The target is an N-acetyltransferase.

Target sequence: MYLRPILPLDRDPLAHLVRRIENFNTSEVDIALELIDEAVQKKDQSSYKIIVALEPEGEEERILGYICFGKTPMTEHTYDLYWIAVDPERRGRGVGNQLLKAMEESLRHNGGRTIRVETSSRETYDGTLEFYTNTGFIMVGRIPKFYQENDDLIILCKTL

Starting antibody Fv, numbered sequentially along each chain (H: heavy, L: light; target residues have no prefix): VH: QVQLVQSGAEVKKPGSSVKVSCKVSGGDDDDYYINWVRQAPGQGLEWMGRIYPGYVIPNYAQKFQGRVTITADESTSTAYMELSSLRSEDTAVYYCARQDTYDNSIIWGQGTMVTVSS VL: DIQMTQSPSSLSASVGDRVTITCQASQDISNYLNWYQHKPGKAPNLLISDGSNPQTGVPSRFSGSGSGTHFTFTISSLQPEDIATYYCQHDRRGPSWTFGQGTKLEIK

A model of the two together, with the target as the first chain:
């Protein structure tokens, strides 16, 4: 397995990966693809940066997952983690961890000090919250019923 | 016009480390890899690793894993390769090469001679 | 790991001769193979990319062909300045580069 920035050739494989994530509704798929499309089209001018994880599969390479992040507007040293996704059919140990570590290292070298992430408390995202807390994110806010009756906005941060 | 300028020749003792620099000038984007390749006397070309400087994402050849560290400083457009625990067989010319991610064009630095002698 | 086997390891030819160098990959690498000229005291010089794509300013006597596992590099009419070692190199299955062992070309 190795990591690199997104390339235009990754667009269609990433679209296939996103559509296979079992907990994503059509709005979430559309938003994820919009961010992917901007990163591919605008390259180094994109507000969204994407790192992909890959491994050999026969004569081709397979995308195992990706992480999407960007500078938080109106801040000096804060970045948003927008998306982390791992291929549900190829869940192995540490793909998400390796993507997160690569983003953190990139941000440290670029003067980043704070990572912010927003997530839903929906039942289908319980593992997401554990992933963030187990990797050193701290909950700093919760807005009850933000999305709907049983769906809160959870805000976490990590200091770099 | 893109140019790669490497640091000067070095003489090192076994067991020490060397850090070679590669400054990129004259380009108009940051969408490239810097690869590191060496050639020992009488030998072929050998890939050591690479970095994507904009994101600081390195990849290493397995032979050098644990001994090589590749870094970059985007503010100075300079990449670095550090090889530790030097041995006499590490005597070589070390090259950096810029690989454009868009068209895969490759431009080479002038090379840095590193001599490891007891 | 992909291995590149280059043939011959050395070659001697006269000015005006057609020179052919071959490269075999241990696996199918599509057209992801480059050809380099390397002269003593100089950096390697990329001549042909992607099996057959000449670089800007490369003389028309240099050409490449092939795909999959078998690749050929040709100098149609050898010139005195073509004395060098020539390498094939794979660069796009994973992050790593793999070089053939080289072909030393000499002129009689």
């Amino acid at each position: 397995m190795y990591l690199r920035p997104i390339l235009p050739l990754d667009r269609d494989p990433l679209a296939h990966l996103v559509r296979r994530i079992e907990n994503f509704n059509t709005s979430e798929v559309d938003i994820a693809l919009e961010l992917i499309d901007e990163a591919v089209q605008k390259k180094d001018q994109s507000s969204y940066k994407i790192i992909v994880a890959l491994e050999p599969e026969g004569e081709e390479e397979r995308i195992l997952g990706y992480i999407c992040f960007g500078k938080t507007p109106m801040t000096e040293h804060t970045y948003d983690l927008y998306w982390i996704a791992v291929d549900p059919e190829r869940r192995g140990r540490g793909v998400g961890n390796q993507l997160l570590k690569a983003m953190e290292e990139s941000l440290r070298h670029n003067g980043g000090r704070t990572i912010r992430v927003e997530t839903s408390s929906r039942e289908t995202y319980d593992g997401t919250l554990e992933f963030y807390t187990n990797t050193g994110f701290i909950m700093v806010g919760r807005i009850p019923k933000f999305y709907q009756e049983n769906d809160d906005l959870i805000i976490l941060c990590k200091t770099l | 016009q893109v140019q790669l300028v490497q640091s000067g020749a070095e003489v090192k003792k076994p067991g020490s480390s060397v850090k070679v620099s590669c400054k990129v000038s004259g380009g108009d984007d940051d969408d490239y890899y810097i690869n590191w390749v060496r050639q020992a006397p009488g030998q072929g070309l050998e890939w050591m690793g690479r970095i994507y400087p904009g994101y600081v994402i390195p990849n290493y050849a397995q032979k050098f894993q644990g001994r090589v560290t590749i870094t970059a400083d985007e503010s100075t457009s300079t990449a670095y390769m550090e090889l530790s625990s030097l041995r006499s067989e590490d005597t070589a010319v070390y090259y950096c090469a810029r690989q454009d991610t868009y068209d895969n064009s490759i431009i080479w630095g002038q090379g840095t001679m590193v001599t490891v002698s007891s | 790991d992909i291995q590149m086997t280059q043939s011959p390891s050395s070659l001697s030819a006269s000015v005006g001769d057609r020179v052919t160098i071959t490269c075999q990959a241990s696996q199918d690498i599509s057209n992801y193979l480059n050809w380099y000229q390397h002269k003593p005291g100089k950096a390697p010089n990329l001549l042909i990319s992607d099996g057959s794509n000449p670089q800007t300013g490369v003389p028309s006597r240099f050409s490449g062909s092939g795909s999959g596992t078998h690749f050929t590099f040709t100098i149609s009419s050898l010139q005195p300045e073509d004395i060098a070692t020539y390498y094939c190199q794979h660069d796009r299955r994973g992050p790593s580069w793999t070089f053939g062992q080289g072909t030393k070309l000499e002129i009689k």

All structures and binding effects here were predicted by computation, and none was measured experimentally.

The first variant combined H:p.Asp31Gln in CDR-H1 with H:p.Tyr55Asp in CDR-H2, and it scored far below the starting design. H:Tyr55 had rested against Pro5, Lys49 and Ile51, whereas aspartate kept only the backbone hydrogen bond to Ser106. H:Gln31 merely grazed Asp44 instead of Lys43. Losing nonpolar packing at H:55 seemed the likelier cause, although the replacements were not separated.

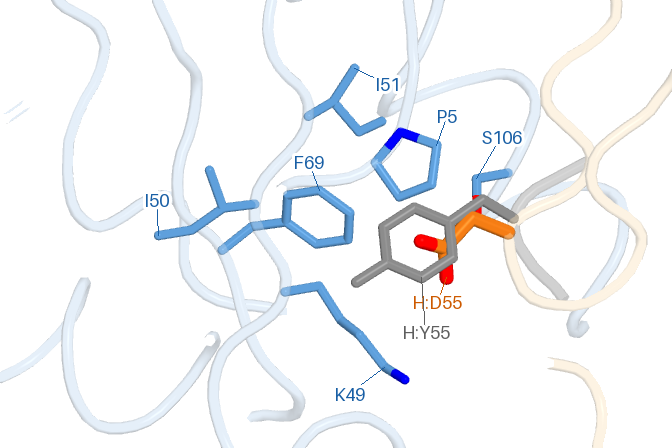
H:p.Tyr55Asp, with the old side chain gray, the new one orange, and target Pro5, Lys49, Ile51 and Ser106 blue. Here and below, any dashes link polar atoms that lie close in one sampled model; the text follows the consensus of the predictions, so the two can differ.

H:p.Asp31Ser together with L:p.Arg93Leu in CDR-L3 was predicted to strengthen binding, and this became the current lead. Leucine gave up arginine's hydrogen bond to the Gly58 backbone but lay against Glu60 as well as Glu59, plausibly using their nonpolar stems. H:Ser31 only brushed Asp44. Elsewhere, H:Tyr52 gained a hydrogen bond to Asp44, H:Thr101 reached Leu7 and H:Tyr102 reached Pro8. Either replacement could have been responsible.

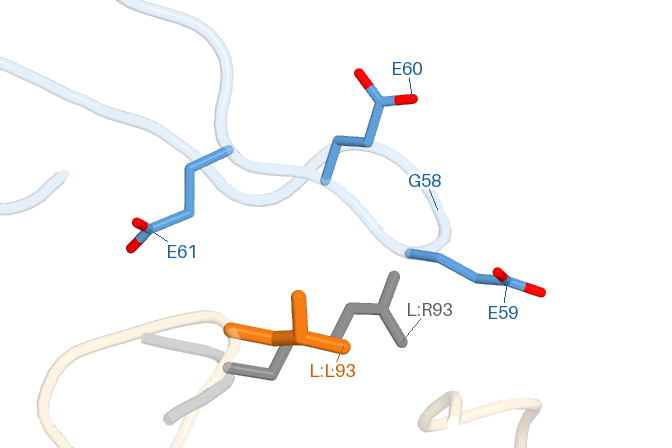
L:p.Arg93Leu beside target Gly58, Glu59, Glu60 and Glu61.

With H:p.Pro58Ile in CDR-H2, the design scored about level with the current lead, which was retained. Neither side chain made steady contact with the target. H:Val56 gained contact with Ser106, while H:Thr101 left Leu7 and L:Leu93 left Glu60.

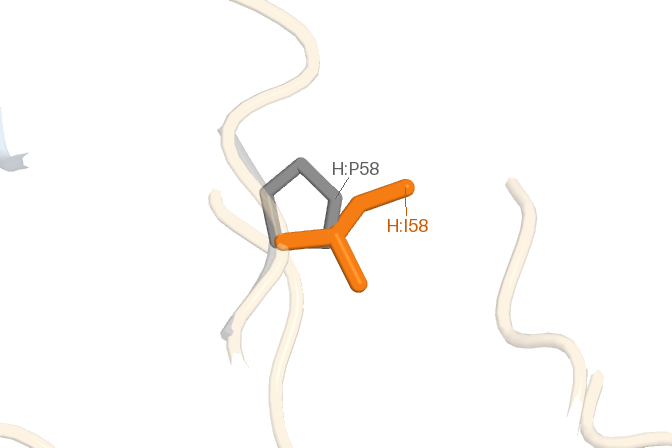
H:p.Pro58Ile, with no target residue near enough to draw.

Pairing H:p.Tyr52Phe with H:p.Tyr55Asn was expected to reduce affinity sharply. The complex could not be modelled reliably, so the new contacts were unknown. Phenylalanine lacks the hydroxyl that presumably bonded to Asp44, and asparagine offers little to replace a ring lying against Pro5, Lys49 and Ile51. Either loss could have mattered.

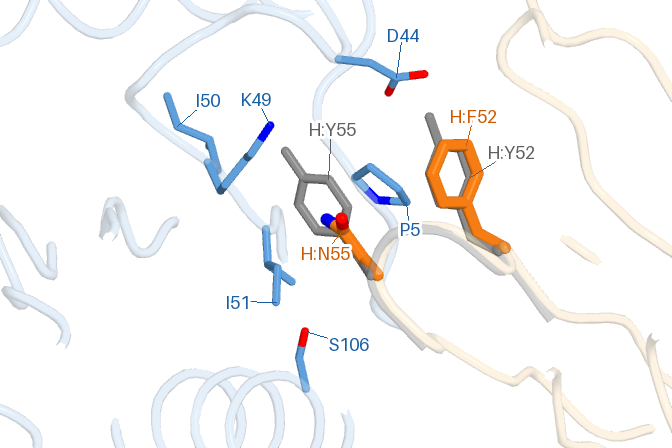
H:p.Tyr52Phe and H:p.Tyr55Asn with target Pro5, Asp44, Lys49 and Ile51.

L:p.Arg92Tyr in CDR-L3 scored far below the current lead. Arginine had made no consistent target contact, while tyrosine formed a hydrogen bond to the Glu59 backbone. H:Thr101 did lose Leu7, but the contacts did not explain so large a drop.

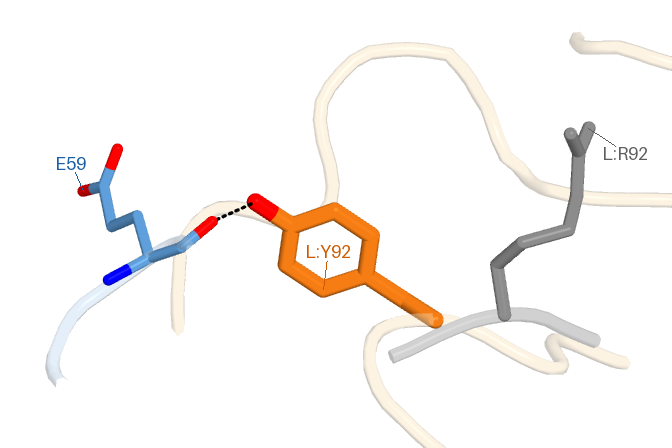
L:p.Arg92Tyr next to target Glu59.

Combining L:p.Asp28Arg in CDR-L1 with L:p.Leu93Tyr left predicted binding essentially unchanged, and neither was kept. Arginine turned a like-charge approach to Glu59 into a salt bridge. Tyrosine bonded to the Glu59 backbone but lacked leucine's contact with Glu60, so gains and losses may have cancelled.

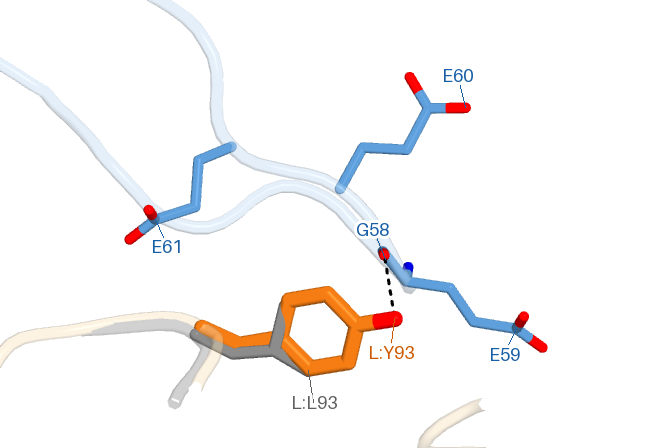
L:p.Leu93Tyr with target residues Gly58 through Glu61.

On its own, H:p.Tyr55Val was predicted to weaken binding greatly. Valine still touched Pro5 and Ile51, but it lost the packing against Lys49, the hydrogen bond to the Ile50 backbone and the backbone hydrogen bond to Ser106. Being nonpolar was evidently insufficient, perhaps because this short, beta-branched side chain fitted the site poorly.

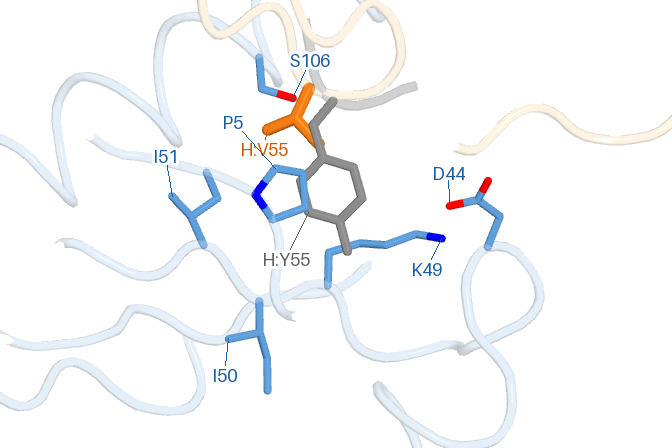
H:p.Tyr55Val among target Pro5, Lys49, Ile50, Ile51 and Ser106.

A variant carrying L:p.Gly94Leu and L:p.Pro95Gly in CDR-L3 scored far below the current lead. L:Leu94 kept the backbone hydrogen bond to Glu61 and reached Pro56, but L:Gly95 scarcely met Tyr2, where proline had packed. L:Leu93 also came away from Glu59 and Glu60. Glycine and proline strongly influence backbone geometry, so replacing both may have reshaped the loop.

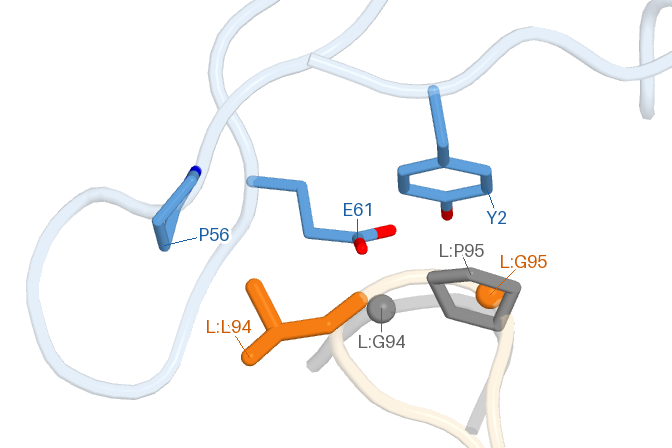
L:p.Gly94Leu and L:p.Pro95Gly with target Tyr2, Pro56 and Glu61.

H:p.Tyr55Leu was expected to enhance affinity and was carried into the current lead. Leucine kept the contacts with Pro5 and Lys49 and the backbone hydrogen bond to Ser106, while letting go of Ile50 and Ile51. Elsewhere, H:Tyr52 lost its bond to Asp44, H:Thr101 left Leu7, and H:Asp29 approached the like-charged Asp44, so the contacts alone did not explain the gain. The contrast with valine suggested that reaching Lys49 while preserving the Ser106 bond mattered more than touching Ile51.

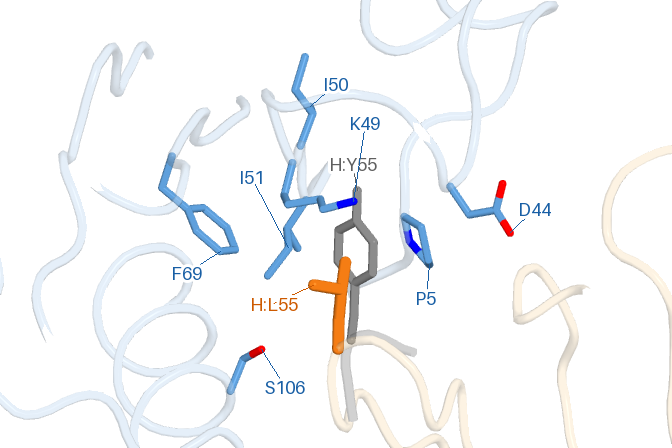
H:p.Tyr55Leu among target Pro5, Lys49, Ile50, Ile51 and Ser106.

Next, H:p.Tyr52Arg with L:p.Gly94Phe was predicted to diminish binding severely. No dependable bound arrangement emerged. One replacement put a charge where a ring had covered Pro5, and the other added bulk to a glycine whose backbone bonded to Glu61. Either might have disrupted the fit.

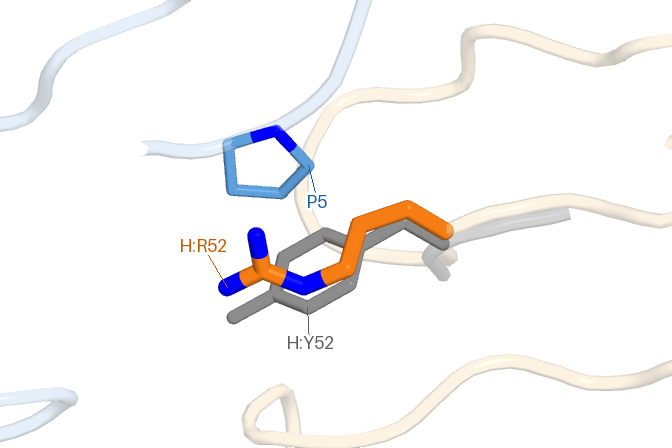
H:p.Tyr52Arg near target Pro5, overlaid on the current lead's pose.

The combination of H:p.Leu55Asp and L:p.Leu93Tyr scored far below the current lead. Its placement on the target was too uncertain to read contacts from. Aspartate was the stronger suspect, since it removed nonpolar surface facing Pro5 and Lys49, whereas L:Tyr93 had appeared in an earlier neutral pair.

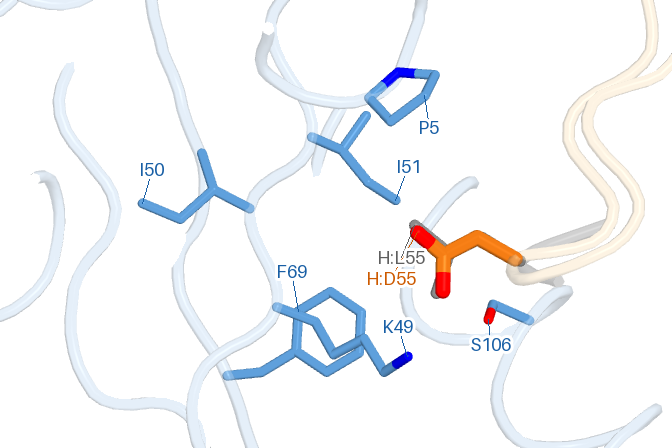
H:p.Leu55Asp with target Pro5, Lys49, Ile51 and Ser106.

In CDR-H1, H:p.Asp29Phe plus H:p.Tyr33Met was expected to reduce affinity. Phenylalanine removed the negative charge near Asp44 but found no steady partner, and H:Asp28 came close to Asp44 instead. Methionine lost the packing that H:Tyr33 had against Pro5. H:Tyr52 gained Arg4, while H:Ile57 lost Leu3. The pair seemed to sacrifice packing without relieving the repulsion.

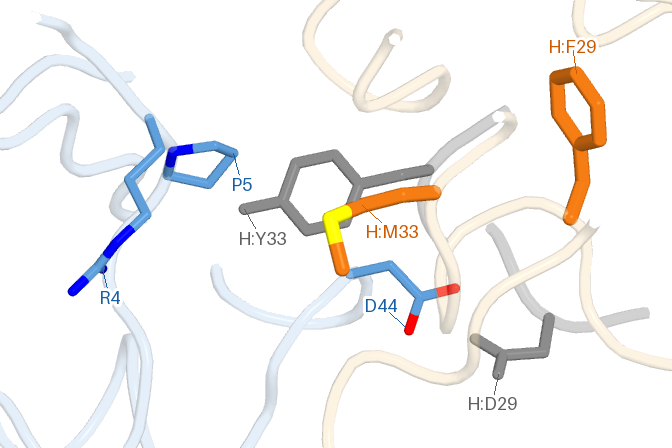
H:p.Asp29Phe and H:p.Tyr33Met with target Arg4, Pro5 and Asp44.

H:p.Thr101His in CDR-H3 and L:p.Ser30Lys in CDR-L1 together scored above the current lead and replaced it. Threonine had only skimmed Leu7, whereas histidine nestled against Pro5 and Leu7 and hydrogen-bonded to the backbone of Pro5 and Ile6. Serine had lacked a steady contact, but the longer, positive lysine lay along Glu59 and formed a salt bridge with Glu60. H:Val56 also gained Ser106 and H:Tyr102 gained Leu7, although H:Asn59 lost its bond to the Leu3 backbone. Both replacements looked useful, but neither was tested alone.

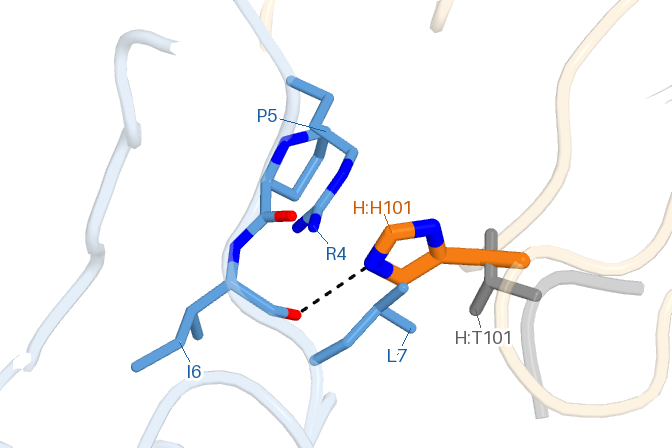
H:p.Thr101His beside target Arg4, Pro5, Ile6 and Leu7.

Predicted affinity hardly moved with H:p.Val56His and H:p.Tyr102Glu, so the current lead stayed. Histidine added a hydrogen bond to His109 but lost valine's contact with Ser106. Glutamate still touched Pro8 and Lys43 and formed a salt bridge with the latter, but it lost Leu7. Each position appeared to trade packing for a polar interaction.

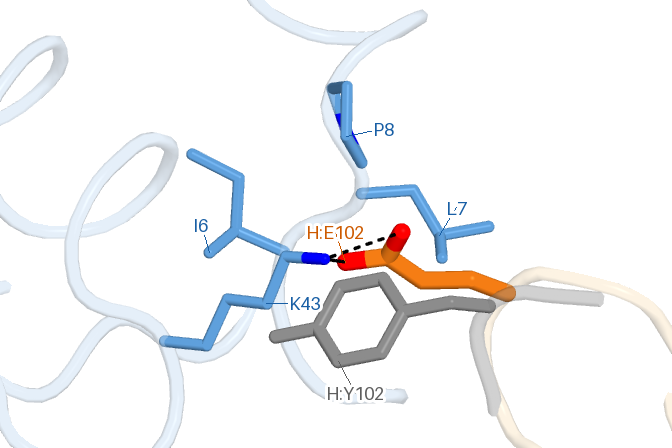
H:p.Tyr102Glu with target Leu7, Pro8 and Lys43.

H:p.Val56Asn with L:p.Gly51Ala in CDR-L2 scored on a par with the current lead and was not adopted. Asparagine stayed against His109 but left Ser106, and the H:Ala72 backbone gained a hydrogen bond to His109. L:51 had no stable target contact before or after.

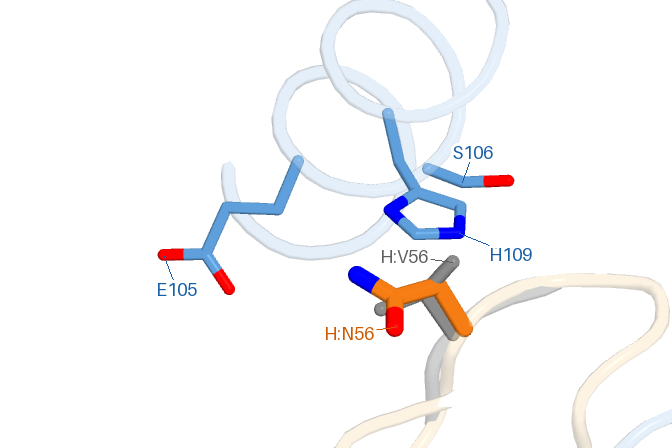
H:p.Val56Asn near target Glu105, Ser106 and His109.

Together, H:p.Tyr52Met and L:p.Pro95Tyr were predicted to weaken binding substantially. Methionine still met Pro5, and tyrosine touched Pro56 as well as Tyr2. However, the antibody shifted on the target, and although H:His101 gained Arg4, H:Leu55 lost its hold on Pro5, Lys49 and Ser106. That displacement probably outweighed the local gains.

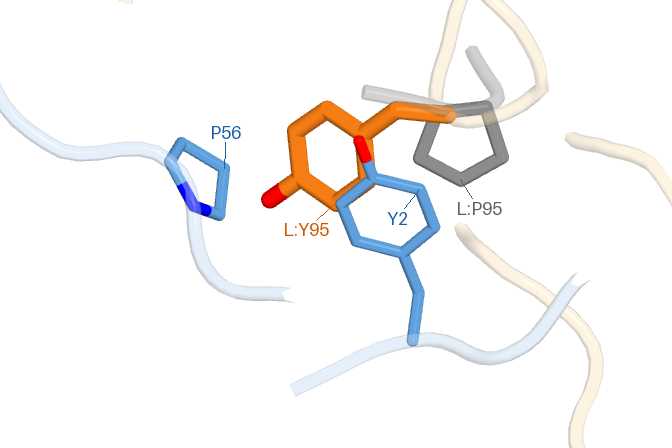
L:p.Pro95Tyr beside target Tyr2 and Pro56.

H:p.Arg50Trp in CDR-H2 was expected to leave affinity about the same and was not kept. Arginine had made only glancing contact with Tyr2, Leu3 and Arg4, and tryptophan likewise grazed Tyr2 and Leu3. L:Lys30 stopped packing against Glu59, and L:Leu93 against Glu59 and Glu60, at no evident net cost.

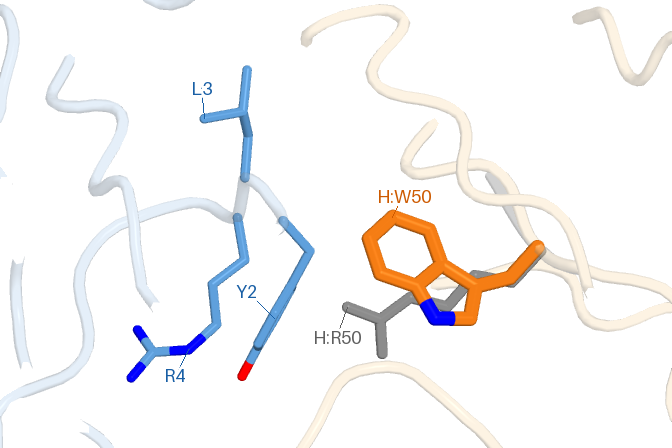
H:p.Arg50Trp with target Tyr2, Leu3 and Arg4.

The best design overall carried H:p.Asp31Ser, H:p.Tyr55Leu, H:p.Thr101His, L:p.Ser30Lys and L:p.Arg93Leu. It scored far above the starting design, and its interface was predicted with confidence.

Final sequence: VH: QVQLVQSGAEVKKPGSSVKVSCKVSGGDDDSYYINWVRQAPGQGLEWMGRIYPGLVIPNYAQKFQGRVTITADESTSTAYMELSSLRSEDTAVYYCARQDHYDNSIIWGQGTMVTVSS VL: DIQMTQSPSSLSASVGDRVTITCQASQDIKNYLNWYQHKPGKAPNLLISDGSNPQTGVPSRFSGSGSGTHFTFTISSLQPEDIATYYCQHDRLGPSWTFGQGTKLEIK

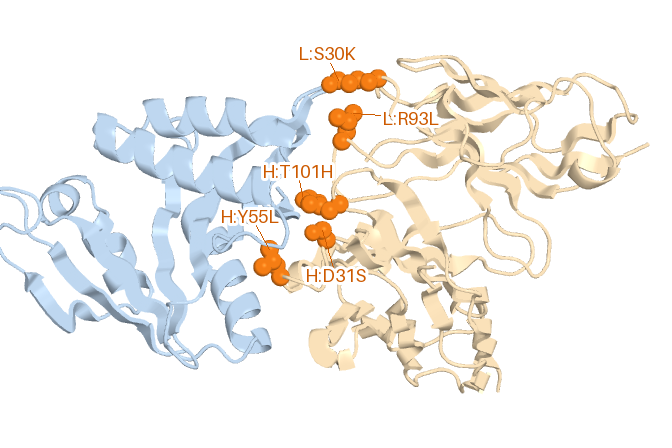
The whole final complex, with the target pale blue, the binder pale orange and side chains that differ from the start as orange spheres.

The predictions favored a heavy chain that enclosed target Pro5 and its neighbors with H:Tyr52, H:Leu55, H:Ile57 and H:His101. The clearest preference was at H:55, where leucine scored above tyrosine and valine far below it, as did every pair containing aspartate or asparagine there. Histidine at H:101 offered both packing and hydrogen bonds to the target backbone, while H:56 and H:102 tolerated polar alternatives.

On the light chain, the predictions favored a positive L:Lys30 and a nonpolar L:Leu93 against the acidic Glu59 and Glu60, with L:Gly94 bonding to Glu61 and L:Pro95 covering Tyr2. The support for L:Lys30, L:Leu93 and H:His101 came only from paired replacements. So did the case for leaving H:Tyr52, L:Gly94 and L:Pro95 alone, although every variant that altered them scored far lower. The models also argued against tyrosine at L:92, and against assuming that an extra hydrogen bond or salt bridge would help when it cost existing packing.